Side-chain replacements in a minibinder against archaeal Rrp4

The target is the exosome complex component Rrp4 from Archaea.

Target sequence: MPGEMISDKPDRISYAYVENGKTYSTVVGLFSDGKLVPLEGPYEPLGDDFVVGLVTEVKFSGYSVNINTAYPAFLSSREIRERYAMGDTLFARITMIDEVRSTELGDAKKLGPGRLVKVSSVKIPRIIGKKNSMIEMLMGSTGCEIFAGRNGYIWIQDGGKGNATLAEKAIRMIESQAHTHGLTDRVAVYLRENGGREHTARPAPAGEAPHERREGRPPHRQ

Starting binder sequence: MSESEKIFKAFLKRILKAKSAKEAKQVFQEAVQALNNGAPLTVEELKELGKAVTFKLALAGPEEYLEAAKTLTPEEYEKYKKLAEEVKKE

Computed backbone of the complex, before any changes:
């Protein structure tokens, strides 16, 4: 557990920190044979996944980006017009996976001020919902813009007026109840009862999200 | 002090005390991997750690760190310079 003492001495152990001559864990993990082993594994990247990332290195050629993997992804400076600093956040698509060397990102969007919510990556499809139905309800009810990365990183932008705390709580509810029936209706009720906006009082269609117009080939969604 | 603040301060102290740009970068990568493995670090805290590393890169001065150093304002540079001096007294 983060903050748990793992040695009464100042030991040099990965994922640990030393305070007052004692060594403590920074992660959820197991301590065995003098090593702290984290329990959570990294995200397994797939091509065309959209991910939320954190910039971890700035180079002339581009940026190293943490996307919740063992090895950083790379964003070429040719893919973007803005400069990133270490610790900046972005939303991007995985354009190529080199199983030996690196994951490459494209279509990057620099994200504004917001809050990171980490969930299990396998739960992200449920948080998005069929035809984006769940995430659209979350955004509409809370007034937040929400970027859900397949890597388990969710970025919530409240725009100064949204309720990011309510959005986070609803996301945690979805994560914990993802295997249950009737989840969409329970989330809708939860949002309404906890200060969600009036325009979410009528749930969006669960099975299909038709475009507002159909002119032979409708425009596709955002 | 929250657990988040304790972990953040421990990483910040290690970055500011680092004897090389390489060591500072390595400490930051440990913080990122800790976040990936359940550490209660906030994004604001991680961004502060990133700026501290950028200060160490700017201080080291190699041309390869020039692009990173440009992301730090003069005000931020002075902030982390003062913090590094305070950590040294401990």
């Amino acid at each position: 557990m983060p903050g748990e003492m793992i040695s009464d001495k100042p030991d040099r152990i990965s994922y640990a920190y030393v305070e007052n001559g004692k060594t403590y864990s920074t992660v959820v993990g197991l301590f065995s044979d003098g090593k702290l082993v984290p329990l959570e594994g990294p995200y397994e990247p797939l091509g065309d996944d959209f991910v939320v990332g954190l910039v971890t290195e700035v180079k002339f050629s581009g940026y190293s980006v943490n996307i919740n993997t063992a090895y950083p992804a790379f964003l070429s400076s040719r893919e973007i017009r803005e400069r990133y600093a270490m610790g900046d956040t972005l939303f991007a698509r995985i354009t190529m996976i080199d199983e030996v060397r690196s994951t490459e990102l494209g279509d990057a969007k620099k994200l504004g001020p917001g809050r990171l919510v980490k969930v299990s990556s396998v739960k992200i499809p449920r948080i998005i919902g069929k035809k984006n139905s769940m995430i659209e309800m979350l955004m509409g009810s809370t007034g937040c813009e929400i970027f859900a990365g397949r890597n388990g990183y969710i970025w919530i932008q409240d725009g100064g007026k949204g309720n990011a705390t309510l959005a986070e709580k609803a996301i945690r509810m979805i994560e914990s109840q993802a295997h249950t029936h009737g989840l969409t209706d329970r989330v809708a009720v939860y949002l309404r009862e906890n200060g969600g906006r009036e325009h979410t009082a009528r749930p969006a269609p669960a099975g299909e999200a038709p475009h507002e117009r159909r002119e032979g080939r409708p425009p596709h969604r955002q | 002090m929250s657990e988040s603040e304790k972990i953040f301060k421990a990483f910040l102290k290690r970055i500011l005390k680092a004897k090389s740009a390489k060591e500072a970068k390595q400490v930051f990568q440990e913080a990122v991997q800790a976040l990936n493995n359940g550490a209660p670090l906030t994004v604001e805290e991680l961004k502060e750690l990133g700026k501290a590393v950028t200060f160490k890169l700017a201080l080291a001065g190699p041309e390869e760190y020039l692009e990173a150093a440009k992301t730090l304002t003069p005000e931020e540079y002075e902030k982390y310079k003062k913090l590094a001096e305070e950590v040294k007294k401990e």

All structures and outcomes here are computed rather than measured, each effect coming from a comparison of predicted interfaces.

The first step, K70D in binder helix 4, is predicted to weaken binding, and the starting design remains the baseline. Lysine and aspartate both only graze target R83. An acid might seem the better neighbour for an arginine, so the contacts do not explain the loss.

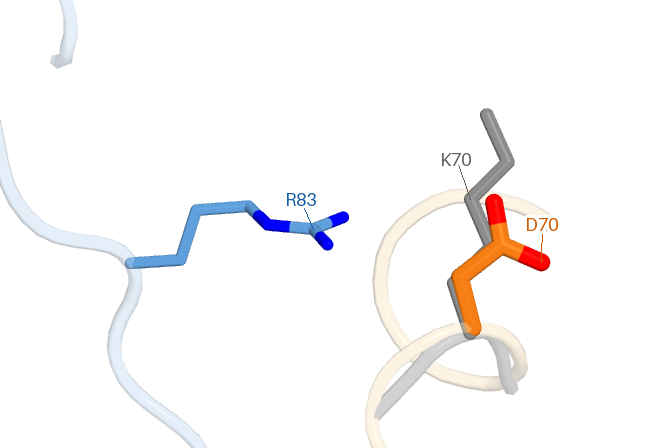
K70D beside target R83, with the old side chain in gray, the new one in orange and the target in blue. Dashes in these pictures mark polar contacts in a single prediction; some don't hold up in repeat predictions, and the text doesn't count them.

With K47F/V53Y in helix 3, the modelled interface deteriorates sharply, and the pair is dropped. In the baseline, binder K47 lies against target G87 and forms a salt bridge with D88, while binder V53 rests on target M86. The variant cannot be placed reliably on the target. The aromatic rings may be too bulky, but neither can be blamed individually.

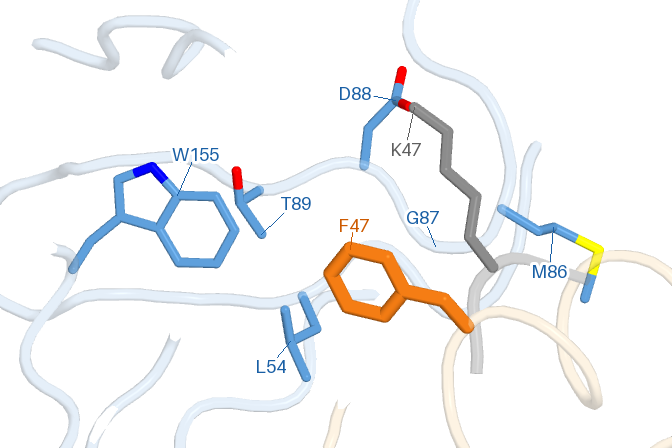
K47F, with the variant laid onto the earlier pose, among target L54, M86, G87, D88, T89 and W155.

N37Q/E67M is predicted to weaken binding and is not kept. In helix 2, glutamine retains the contacts of binder N37 with target V27 and P38 and adds Y15, but the backbone hydrogen bond to target V28 disappears. In helix 4, methionine gives up the glutamate's packing against target K59 and F60 and its salt bridge to R83. Either loss could matter.

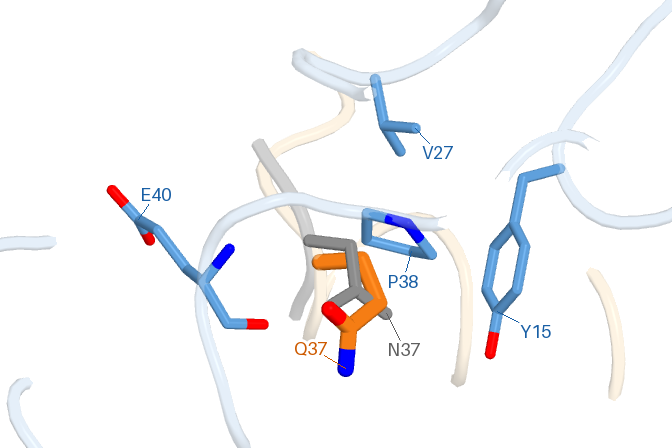
N37Q with target Y15, V27, P38 and E40.

V32Q/K47Y makes the modelled interface deteriorate greatly, leaving the baseline unchanged. Binder V32 in helix 2 touches target T56 and N66, whereas glutamine keeps only T56. The tyrosine leaves target G87 and D88 for L54, L116 and W155, and hydrogen-bonds to the G114 backbone. The binder also sits differently, so these contacts belong to another, less favourable arrangement.

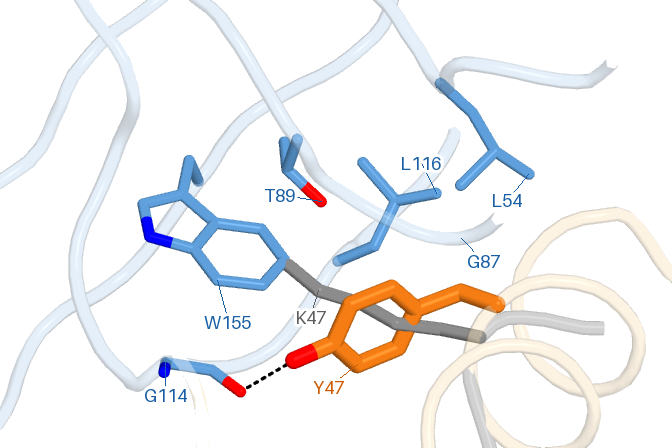
K47Y, with the old binder laid onto the new pose, among target L54, G87, T89, G114, L116 and W155.

The replacement T54L in helix 3 is predicted to weaken binding greatly and is discarded. Both side chains merely brush target M86. Elsewhere, binder Q29 gains a hydrogen bond to the target T56 backbone, but binder E3 loses target P2 and binder E67 loses target K59 and F60. The larger leucine may disturb how the helices sit together.

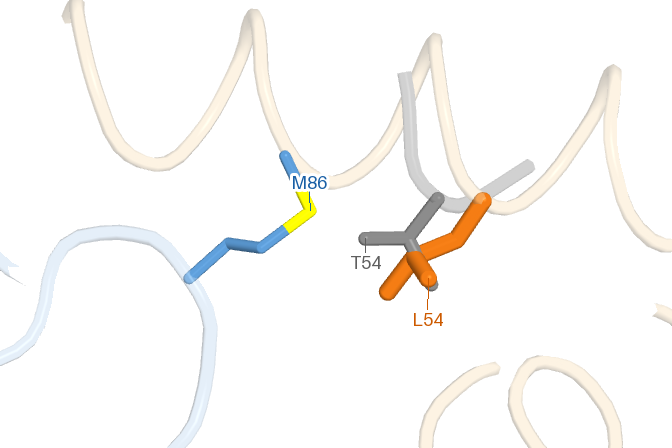
T54L beside target M86.

With T71K in helix 4, the modelled interface deteriorates, so threonine stays. It rests against target A85, while lysine only skims V58. Binder E67 and A68 also lose their hold on target V58, K59 and F60, which apparently outweighs a new hydrogen bond between binder N37 and target Y15. A long, charged side chain seems to seat this helix poorly.

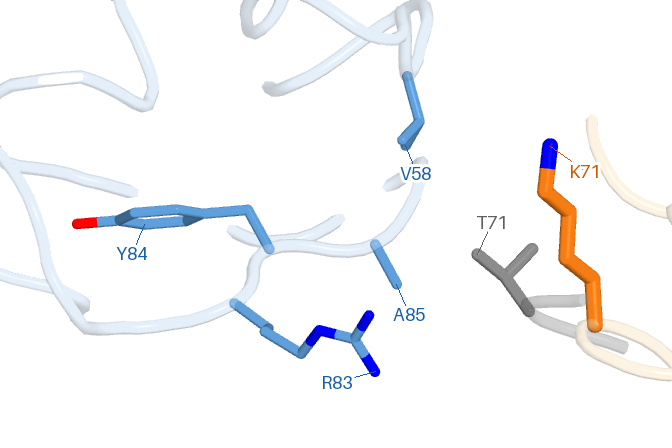
T71K with target V58, R83, Y84 and A85.

The step G38H/T71F is predicted to weaken binding substantially and is set aside. Locally, both residues gain contacts: histidine, in the loop after helix 2, meets target V28 and hydrogen-bonds to E40, and phenylalanine reaches target R83 as well as A85. Yet binder E67 and A68 again part from target V58, K59 and F60, suggesting that the added bulk costs more than it brings.

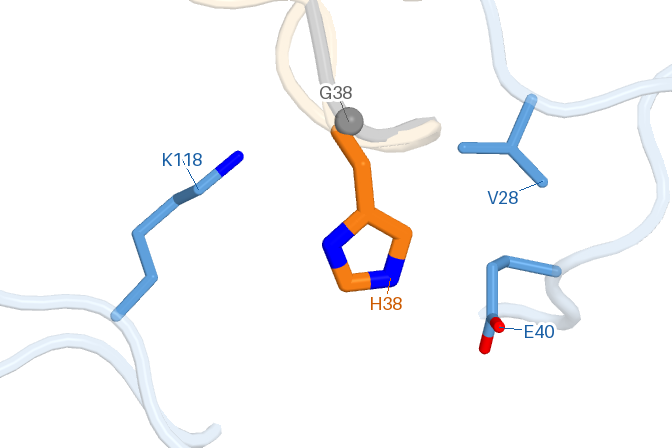
G38H with target V28, E40 and K118.

After L35A in helix 2, the modelled interface deteriorates severely, and leucine is retained. Binder L35 lies against target K118, with a backbone hydrogen bond between them; with alanine, no dependable binding arrangement emerges. Since alanine has the same backbone, the missing hydrophobic bulk is the likely cause, whether it supports the interface or the binder's own fold.

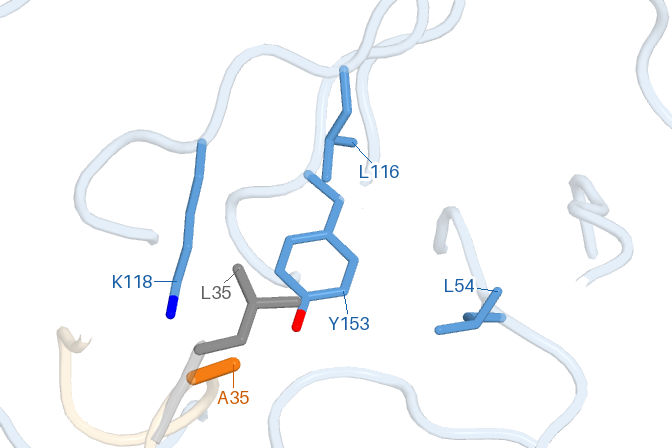
L35A with target L54, L116, K118 and Y153.

K47N/A68I is predicted to weaken binding by a wide margin and is not adopted. Asparagine scarcely reaches target G87 and D88 and cannot form the lysine's salt bridge. Isoleucine in helix 4 keeps the alanine's contact with target V58, but the adjacent binder E67 loses target K59 and F60. The effects of the two replacements cannot be separated.

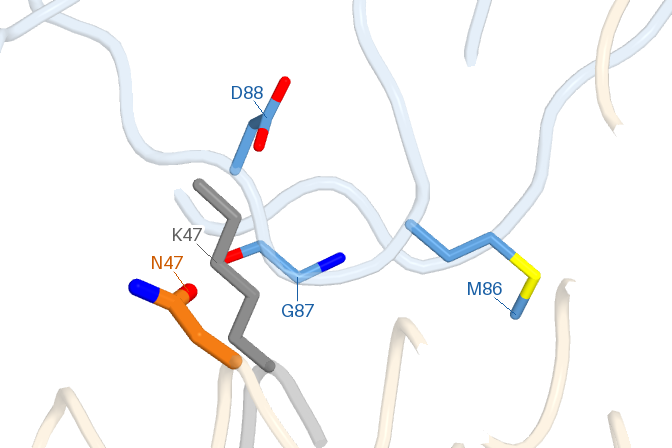
K47N with target M86, G87 and D88.

With V53A/G61A, the modelled interface improves, and this variant becomes the baseline. The shorter A53 in helix 3 largely withdraws from target M86, which binder L57 now meets. Binder T71 gains target R83, although binder K47 loses its salt bridge to target D88. Loop position 61 has no lasting target contact before or after. Helix 3 may settle better, or alanine may stiffen the loop, but neither replacement is tested alone.

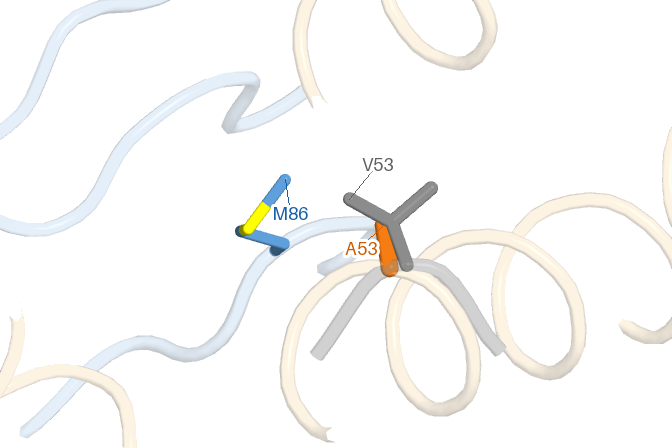
V53A beside target M86.

T71S is predicted to weaken binding relative to this new baseline and is rejected. Serine keeps target A85 but loses R83. Binder E67 regains a salt bridge to R83 while losing target K59, and binder K70 brings its like charge close to that arginine. The methyl branch of threonine may help to position helix 4 in a way that neither serine nor lysine reproduces.

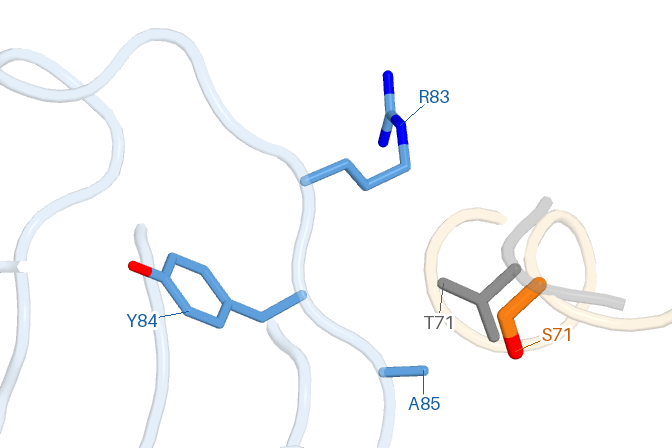
T71S with target R83, Y84 and A85.

The replacement K47Q in helix 3 is predicted to strengthen binding greatly and joins V53A/G61A in the baseline. By this stage the lysine only brushes the target. Glutamine hydrogen-bonds to target D88, and its backbone pairs with that of target G87. Nearby, binder V43 gains target T89 and P113 and a backbone hydrogen bond to G114, although binder T71 lets go of target R83. A neutral amide with more reach than asparagine plausibly seats the start of helix 3 more snugly.

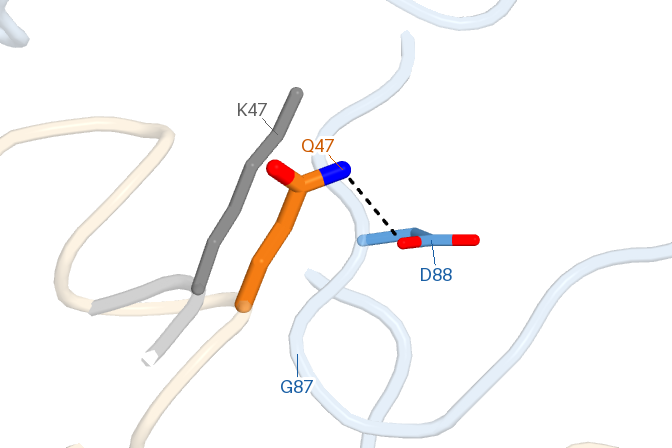
K47Q with target G87 and D88.

With K25R/G38V, the modelled interface deteriorates, and neither is carried forward. Arginine in helix 2 turns a marginal contact with target E57 into a salt bridge, while valine loses the glycine's faint contacts with target P2, T26 and K118. Helix 2 gains packing against target G87 and L54, but binder V32 leaves target T56 and binder N36 loses its hydrogen bond to target N66. The salt bridge apparently cannot offset these losses.

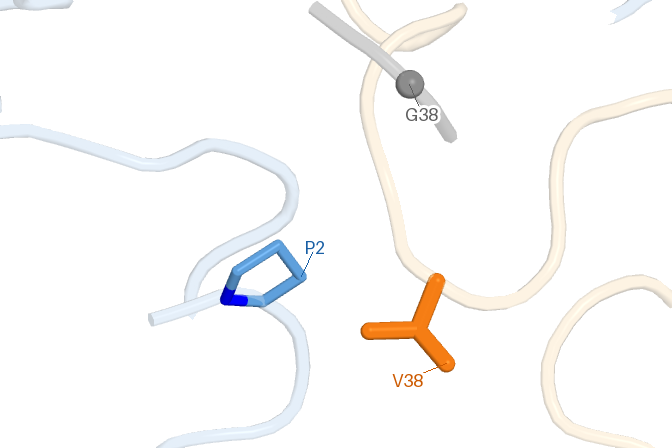
G38V near target P2, with the old binder laid onto the new pose.

E44N in helix 3 leaves predicted binding essentially unchanged, so the baseline stands. Both residues lie against target P113, but only glutamate hydrogen-bonds to the G114 backbone. That bond seems to contribute little.

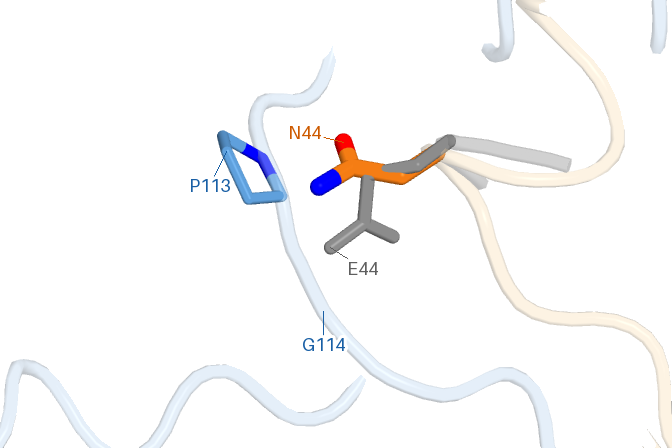
E44N with target P113 and G114.

After E3D/A34E, the modelled interface is about as good as before, and the baseline is kept. Aspartate in helix 1 loses the glutamate's contacts with target P2 and G3, and binder I7 and A10 leave the surface formed by target Y17 and T26. Position 34 in helix 2 goes from slight contact to none that persists. The contacts of helix 1 thus appear dispensable, unless A34E compensates in some unseen way.

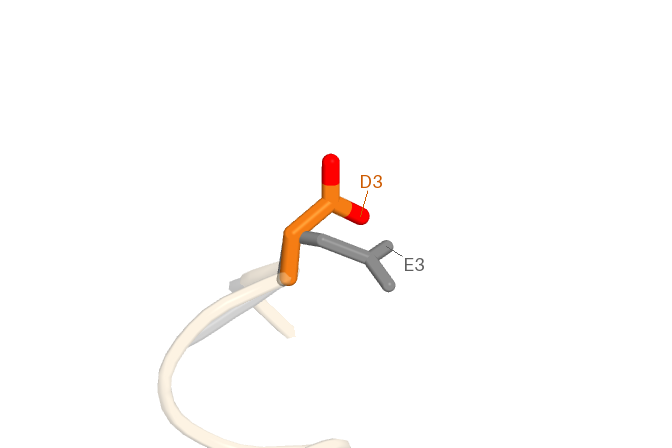
E3D, with the old binder laid onto the new pose and no target residue near enough to draw.

T54S makes no appreciable difference to predicted binding and is not taken up. Serine, like threonine, only grazes target M86. Together with T54L on the earlier baseline, this suggests that the position accepts a small polar side chain more readily than a larger hydrophobic one.

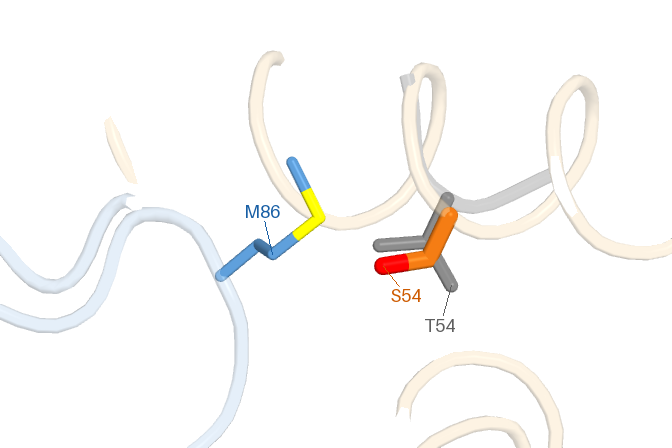
T54S beside target M86.

The best design overall carries K47Q/V53A/G61A. Its interface is modelled with confidence, and it is predicted to bind much more strongly than the starting design.

Final binder sequence: MSESEKIFKAFLKRILKAKSAKEAKQVFQEAVQALNNGAPLTVEELQELGKAATFKLALAAPEEYLEAAKTLTPEEYEKYKKLAEEVKKE

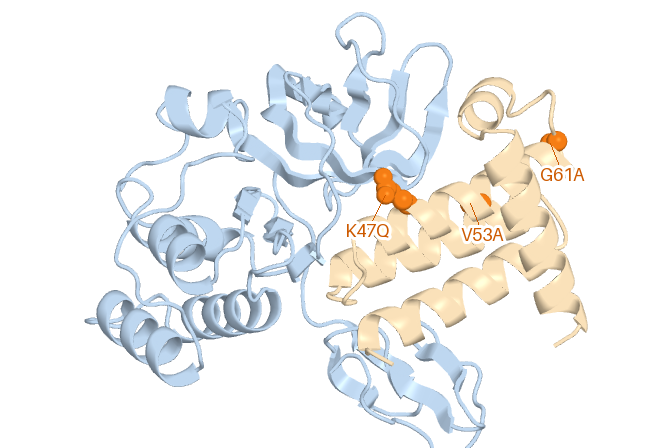
The final complex, with the target pale blue, the binder pale orange and the side chains that differ from the start as orange spheres.

The predictions favour a binder that engages Rrp4 mainly through helices 2 and 3. Helix 2 offers hydrophobic side chains, with F28 against target T56 and M86, V32 against target T56 and N66, and L35 against target Y153. Its asparagines supply hydrogen bonds, N36 to target N66 and Y153, and N37 through its backbone to target V28. Of these binder positions, only L35 is tested alone, and it appears to need its bulk.

In helix 3, the clearest predicted preference is for glutamine at position 47, facing target G87 and D88. Around it, the aliphatic binder residues V43, L46 and L57 cover target P113, L54 and M86 respectively. Alanines at binder positions 53 and 61 are favoured as a pair, and position 54 is best kept small. Helix 4 does best with threonine at 71 against target A85 and with binder E67 lying along target K59 and F60, packing that many of the poorer variants lose.

The predictions argue against trimming binder L35, or placing leucine at 54, aspartate at 70, or lysine or serine at 71. Aromatic residues at 47 and larger residues in place of binder G38 also fare poorly, though only paired replacements test them. Above all, a new local contact is not expected to help if it unseats contacts the helices already make.